The target is a bacterial toxin of the death-on-curing family, from a type II toxin-antitoxin system. Its binding site is a largely helical surface with nonpolar side chains flanked by acidic ones.

Target sequence: MIGLTEAHVIMIHDDVINSNELQGLASDKSLASCIDRIDKRIDYALIGDVYHLAACYAAFIAQAHAFNDANKRTAFAAMDMILALNGIELEYDPVIAGDMIISIVTGQVDENDLAAWLRKQ

Starting minibinder, 86 residues: SEAARQQRLVNESAGLFVKLVMAFKKVKQTEKEVEEEGDSEEKEAKIAALKAEEEKLLVQLQAVIAQGPPENAEMLQFVQYQMSQQ

The predicted pose of the binder on its target:
């Protein structure tokens, strides 16, 4: 199972952020630590399928808040990229998916809930 | 330094990879629109332009990966496999 690197996530962020927004990484957060958490879960066989992997990227990127702006857009785009890389074409409502990512940040749901929702789409 | 050179190659391949996957997704989205809504000259031109961009990005990505660490080759293999299903 192949994940995204820190460099991939940074380039995704560059793709989704607008030029008038605050660019770059936040000084007090670590994107590298976020990616390492996911890499460890892959290494220890703790990720059950591609939907779970995609949901981990969405949840962990959004929660880490490692960028100054566009954290939720980056989280969503990373999730969508993992699905696309594995040939999974979902028709999901981006408003609902975005609301679930917000609920993950507030602690109301977790990545397992997002993965379960993705599997039903 | 060699470390700095390797980091630049990692960053360049990541950027090309992201652009390539985004182009691939746009092709799939437009092909679905053709299937569901019907074809048009605009949709065919969009698909042709995006597939040309995919090919250009793939060539550039292959060149960068050939200079860099071998782990980038697995990502390329996945993208090439997905593109072959078109």
């Amino acid at each position: 199972m192949i994940g995204l690197t820190e460099a991939h996530v940074i380039m995704i962020h560059d793709d989704v952020i607008n030029s008038n927004e605050l660019q770059g990484l936040a000084s007090d957060k670590s994107l590298a630590s976020c990616i390492d958490r996911i890499d460890k879960r892959i290494d220890y066989a703790l990720i059950g399928d591609v939907y779970h992997l995609a949901a981990c990227y969405a949840a962990f990127i959004a929660q880490a808040h490692a960028f100054n702006d566009a954290n939720k857009r980056t989280a969503f785009a990373a999730m969508d990229m993992i699905l696309a890389l594995n040939g999974i074409e979902l028709e999901y409502d981006p408003v609902i998916a975005g609301d679930m990512i917000i609920s993950i940040v507030t602690g109301q749901v977790d990545e397992n809930d997002l993965a379960a929702w993705l599997r039903k789409q | 330094s060699e470390a700095a050179r390797q980091q630049r190659l990692v960053n360049e391949s990541a950027g090309l990879f992201v652009k390539l996957v985004m182009a691939f997704k746009k092709v799939k989205q437009t092909e679905k629109e053709v299937e569901e809504e019907g074809d048009s000259e605009e949709k065919e031109a969009k698909i042709a332009a995006l597939k040309a961009e995919e090919e250009k990005l793939l060539v550039q990505l292959q060149a960068v990966i050939a200079q860099g660490p071998p782990e980038n080759a697995e990502m390329l293999q996945f993208v090439q496999y997905q593109m072959s299903q078109q």

Initially, the binder's first helix lies against target His8, Met11, Ile12, Met81 and Leu85, while its third helix reaches target Ile2. All structures and binding effects described here are computed, not measured in a laboratory. Each variant is built from and compared with the working design, the best so far.

## Position 25

What happens on changing binder Lys25 to Trp in the first helix?

The variant is a far poorer predicted binder. Lys25 forms a salt bridge with target Asp80 and touches target Ala84. Tryptophan cannot pair charges, which may explain why no reliable complex emerges.

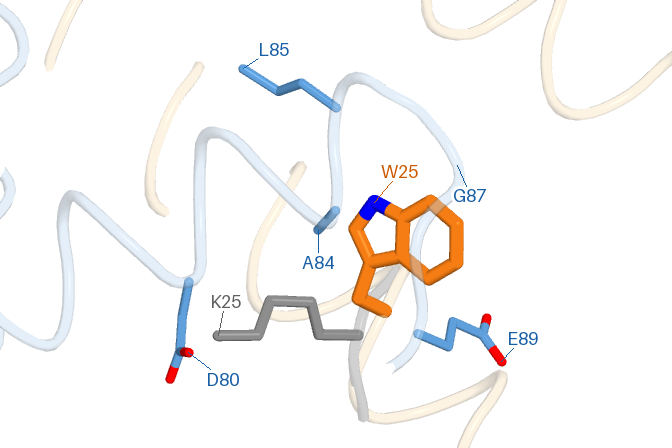
Lys25 to Trp, with the old side chain gray, the new one orange and target residues, including Asp80 and Ala84, blue. Throughout, dashed lines are the polar contacts of just the one model drawn; the text goes by what most predictions agree on, which may be fewer bonds.

## Position 78

Does the binder's third helix tolerate Phe78 to Lys?

No, it is expected to reduce affinity greatly. Phe78 has no lasting target contact, so contacts do not explain this. A charge here may disturb the binder's own packing.

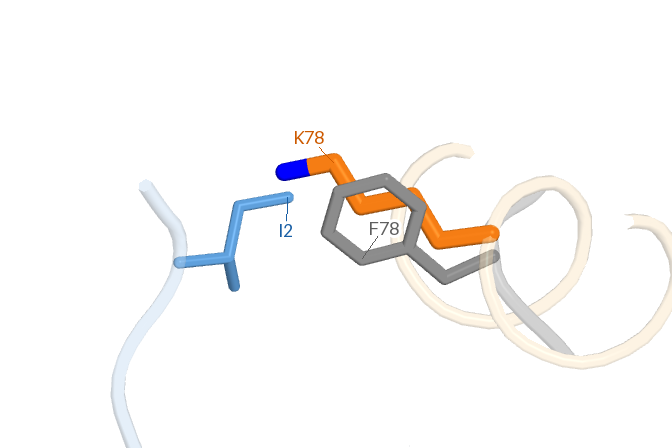
Phe78 to Lys, overlaid on the earlier pose near target Ile2.

## Positions 15 and 18

How do Gly15 to Leu and Val18 to His fare in the first helix?

Together they are far inferior by the score. Binder Gly15 only grazes target Met11, while Val18 rests against target Met11, Ile12 and Met81. The variant's placement is uncertain, and either crowding or added polarity could be responsible.

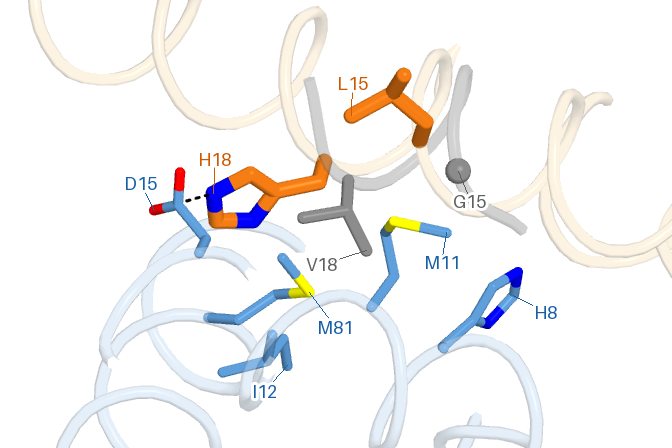
Gly15 to Leu and Val18 to His near target Met11, Ile12 and Met81.

## Position 15

What about binder Gly15 to Tyr alone?

It is predicted to bind much more weakly, with no dependable bound arrangement. Glycine already brushes target Met11 without a side chain, so there is probably too little room for tyrosine or the earlier leucine.

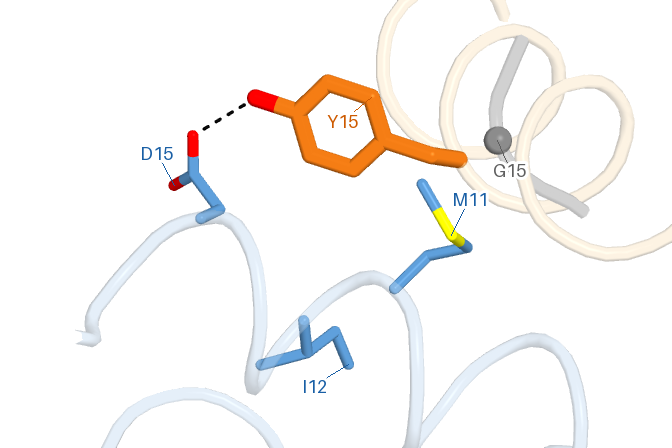
Gly15 to Tyr beside target Met11, Ile12 and Asp15.

## Positions 25 and 78

What follows from binder Lys25 to Gly with Phe78 to Tyr?

Predicted affinity falls sharply, and the complex cannot be modelled with confidence. Glycine removes the charge facing target Asp80 and tends to destabilize helices, while tyrosine adds a hydroxyl to a nonpolar ring. Their effects cannot be separated.

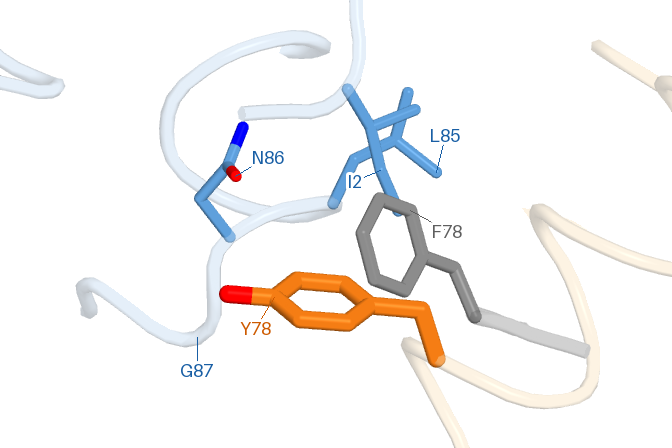
Phe78 to Tyr near target Ile2, Leu85 and Asn86.

## Positions 21 and 78

How does Val21 to Ile, in the first helix, combine with Phe78 to Leu?

This variant is a better predicted binder and becomes the working design. Binder Ile21 keeps valine's contacts with target Met81 and Leu85, and Leu78 reaches target Leu85, as phenylalanine did not. Either may improve the nonpolar fit.

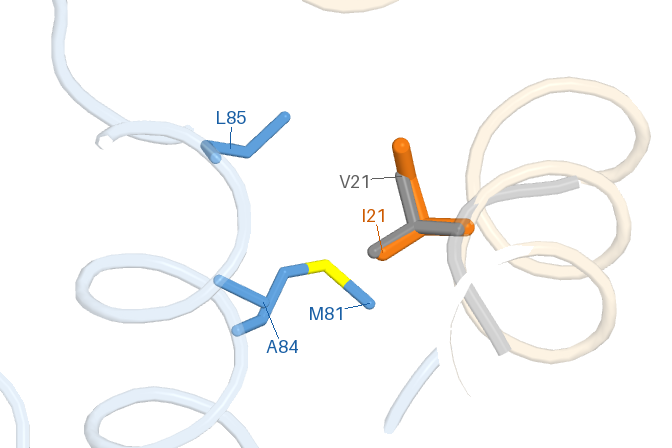
Val21 to Ile beside target Met81, Ala84 and Leu85.

## Position 14

What does Ala14 to Ile do in the first helix?

It is expected to enhance affinity greatly and is carried forward. Alanine touches target Ala7 and His8, whereas isoleucine meets target Ile2 and His8, plausibly filling space better.

The binder also shifts. Its Asn11 and Gly15 gain backbone hydrogen bonds to target His8, and its Val18 trades target Ile12 for Leu85. Binder Lys25 leaves target Ala84, and binder Lys28 loses a salt bridge to target Glu89.

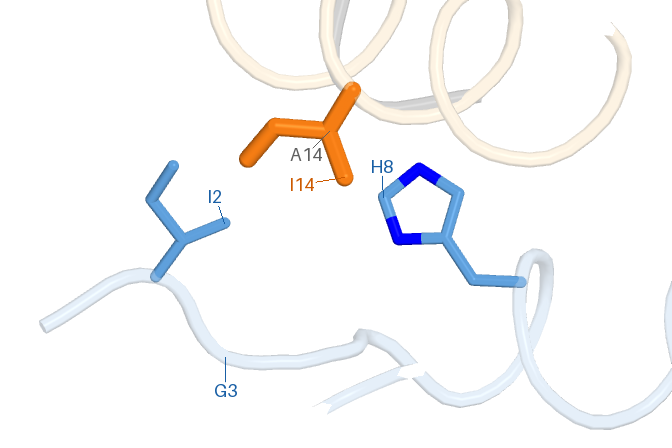
Ala14 to Ile near target Ile2 and His8, with the old binder overlaid on the new pose.

## Positions 22 and 26

How do Met22 to Tyr and Lys26 to Arg, both in the first helix, compare?

The pair is inferior by the score. Tyr22 keeps methionine's contact with target Asp15 and adds target Ile12 and Met81. Arg26 preserves the salt bridge to Asp15 and hydrogen-bonds to its backbone. However, binder Val18 and Ile21 lose target Leu85, which may outweigh these gains.

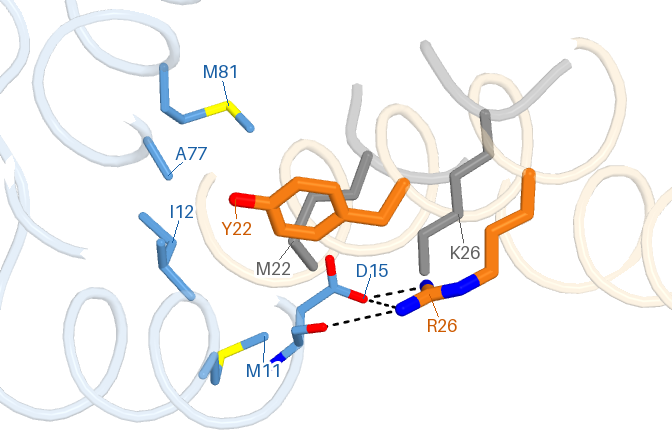
Met22 to Tyr and Lys26 to Arg near target Ile12, Asp15 and Met81.

## Position 14 again

What is the effect of binder Ile14 to Thr?

The variant is predicted to bind far more weakly and finds no convincing placement. Threonine branches like isoleucine but is smaller and polar, suggesting that the contact with target Ile2 and His8 benefits from nonpolar bulk.

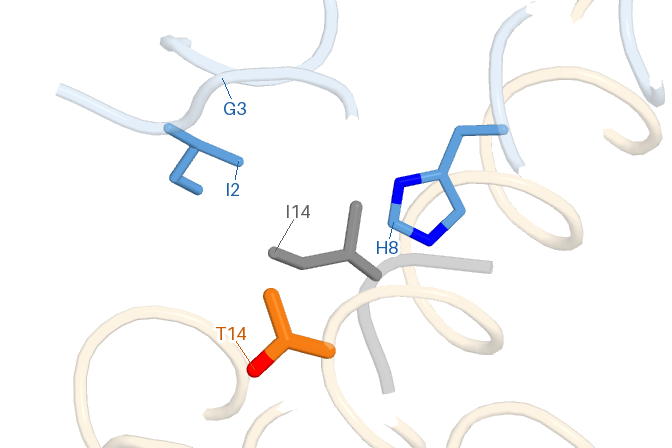
Ile14 to Thr, overlaid on the earlier pose near target Ile2 and His8.

## Positions 35 and 80

What comes of Glu35 to Lys in the first helix with Gln80 to Glu in the third?

Predicted binding is about the same, so the working design stays. Neither binder position engages the target steadily before or after, although some packing rearranges elsewhere.

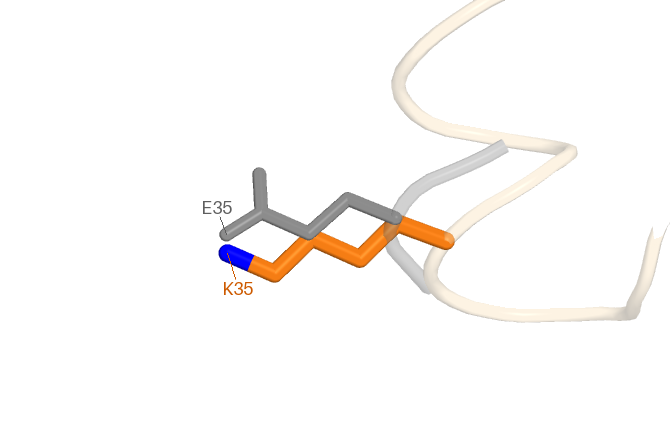
Glu35 to Lys, with no target residue close enough to draw.

## Position 31

And Glu31 to Lys in the first helix?

It is roughly level by the score and is not kept. Neither side chain holds a target contact, which probably makes the charge reversal unimportant.

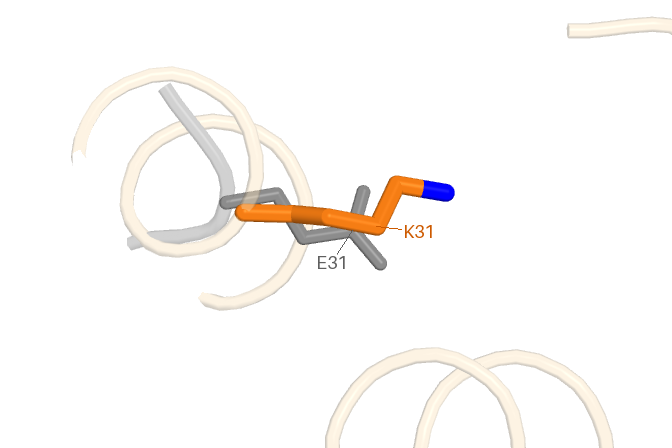
Glu31 to Lys, with no target residue within drawing range.

## Positions 18 and 84

How does the binder respond to Val18 to Ile with third-helix Ser84 to Ala?

It is predicted to bind more tightly, and both replacements are kept. Ile18 retains target Met81 and Leu85 and exchanges target Met11 for His8. Binder Met22 gains target Ile12, and binder Asn72 and Met75 gain target Ile2, though some other contacts lapse. Binder position 84 stays off the interface, making Ile18 the likelier, but unproven, cause.

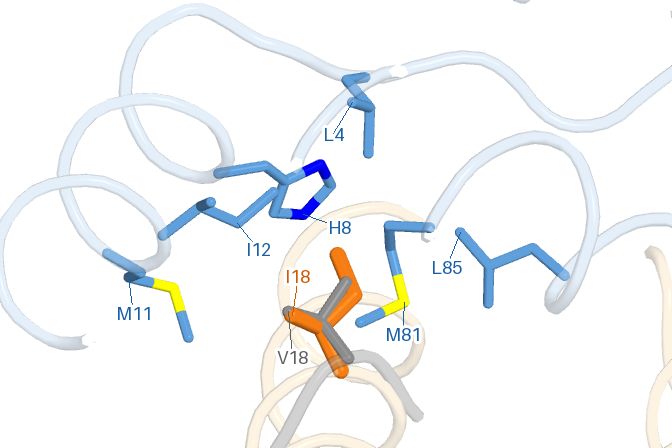
Val18 to Ile among target His8, Met11, Met81 and Leu85.

## Position 22

What does binder Met22 to Tyr do by itself?

It gives a far poorer predicted binder. Tyrosine keeps methionine's contacts with target Ile12 and Asp15 and adds Met81, but binder Ile18 loses target Leu85 and binder Asn72 loses target Ile2. As before, the ring may displace neighbouring packing.

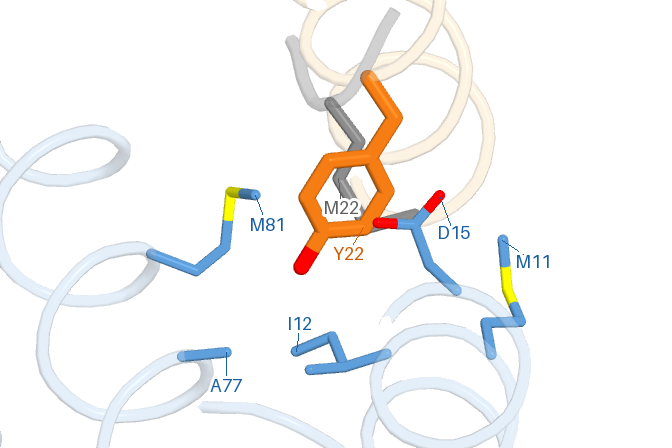
Met22 to Tyr near target Ile12, Asp15 and Met81.

## Positions 21 and 76

What if Ile21 to Val accompanies third-helix Leu76 to Tyr?

This is expected to reduce affinity substantially. Val21 still touches target Met81, but Tyr76 only skims target Ile2, where leucine sat firmly, and binder Asn72 loses Ile2 too. That loss is a plausible cause, though valine may contribute.

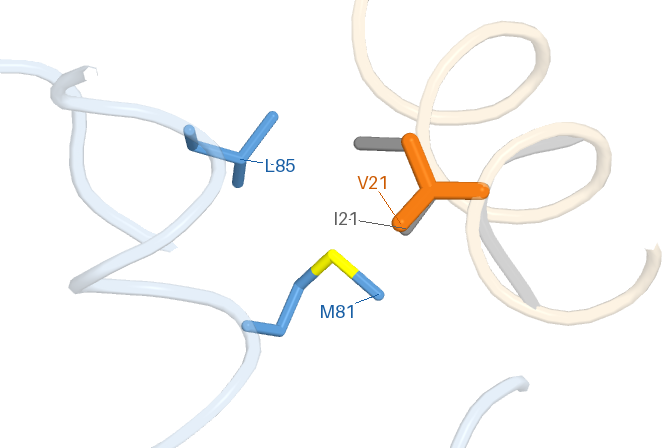
Ile21 to Val beside target Met81 and Leu85.

## Positions 18 and 72

How does Ile18 to Tyr fare with Asn72 to Tyr in a binder loop?

The variant is far inferior by the score. Tyr18 gives up target His8 and Leu85 for Met11, Ile12 and a hydrogen bond to Asp15. Tyr72 loosens asparagine's contact with target Ile2, binder Ile14 loses that residue, and binder Gly15 loses its bond to target His8. The new contacts apparently cannot compensate.

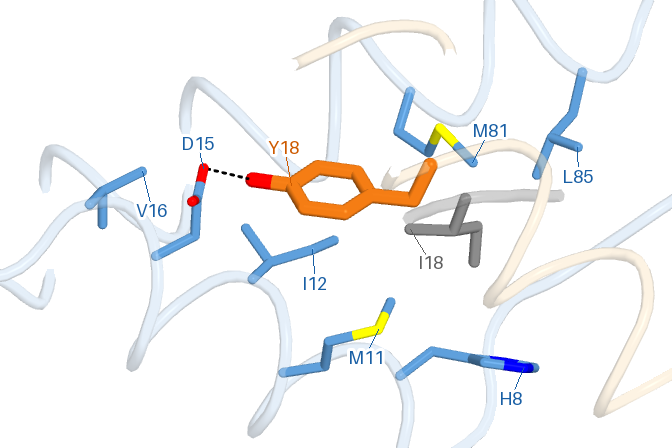
Ile18 to Tyr among target His8, Ile12, Asp15 and Met81.

## Positions 26 and 79

What results from Lys26 to Thr with third-helix Val79 to Leu?

Much weaker binding is predicted. Thr26 forfeits the salt bridge to target Asp15, and Leu79 keeps target Ala84 but loses Leu85. Either loss could matter.

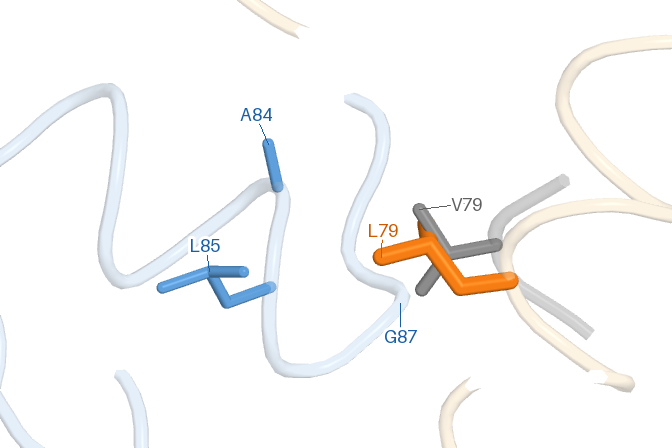
Val79 to Leu near target Ala84, Leu85 and Gly87.

## Positions 14 and 22

Where do binder Ile14 to Ala and Met22 to Gln lead?

They yield a much poorer predicted binder whose placement is unclear. Alanine removes bulk facing target Ile2 and His8, undoing an earlier gain, while glutamine brings polarity beside target Ile12. Glutamine's own share is unknown.

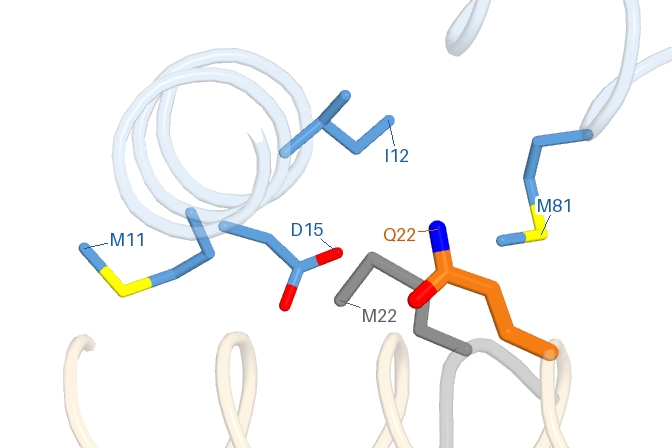
Met22 to Gln near target Ile12, Asp15 and Met81.

## Positions 14 and 79

How do binder Ile14 to Leu and Val79 to Met perform?

They are expected to reduce affinity greatly. Leu14 keeps target His8 but trades Ile2 for Leu85, and Met79 loses valine's hold on target Ala84 and Leu85. Both remain nonpolar, so shape probably matters at one or both positions.

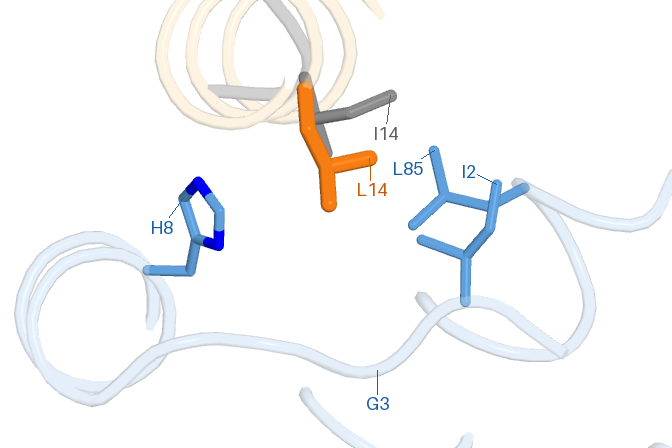
Ile14 to Leu near target Ile2, His8 and Leu85.

## What this target wants

The best design carries Ala14 to Ile, Val18 to Ile, Val21 to Ile, Phe78 to Leu and Ser84 to Ala. It is predicted to bind far more tightly than the start, with a confidently modelled interface.

Final sequence: SEAARQQRLVNESIGLFIKLIMAFKKVKQTEKEVEEEGDSEEKEAKIAALKAEEEKLLVQLQAVIAQGPPENAEMLQLVQYQMAQQ

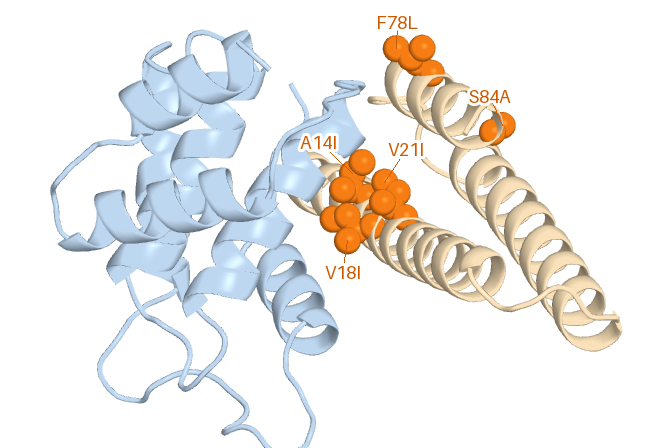
The final complex, with the target pale blue, the binder pale orange and side chains that differ from the start as orange spheres.

The predictions favor branched nonpolar side chains along the binder's first helix. Isoleucine at 14, against target Ile2 and His8, has the clearest support. Isoleucines at 18 and 21, each introduced alongside another replacement, cover target Met81, with Ile18 also reaching target His8 and Leu85. Around them, the favored binder keeps glycine at 15, flexible methionine at 22, and lysines at 25 and 26 paired with target Asp80 and Asp15.

Binder Asn72, Met75 and Leu76 gather around target Ile2, compact Val79 meets target Ala84 and Leu85, and Gln82 hydrogen-bonds to target Gly87 and Glu89.

The predictions disfavor large aromatic rings at binder positions 15, 22 and 25, threonine at 14 and lysine at 78. Rings at 18 or 76 and longer side chains at 79 also look unfavorable, though they appear only in paired replacements.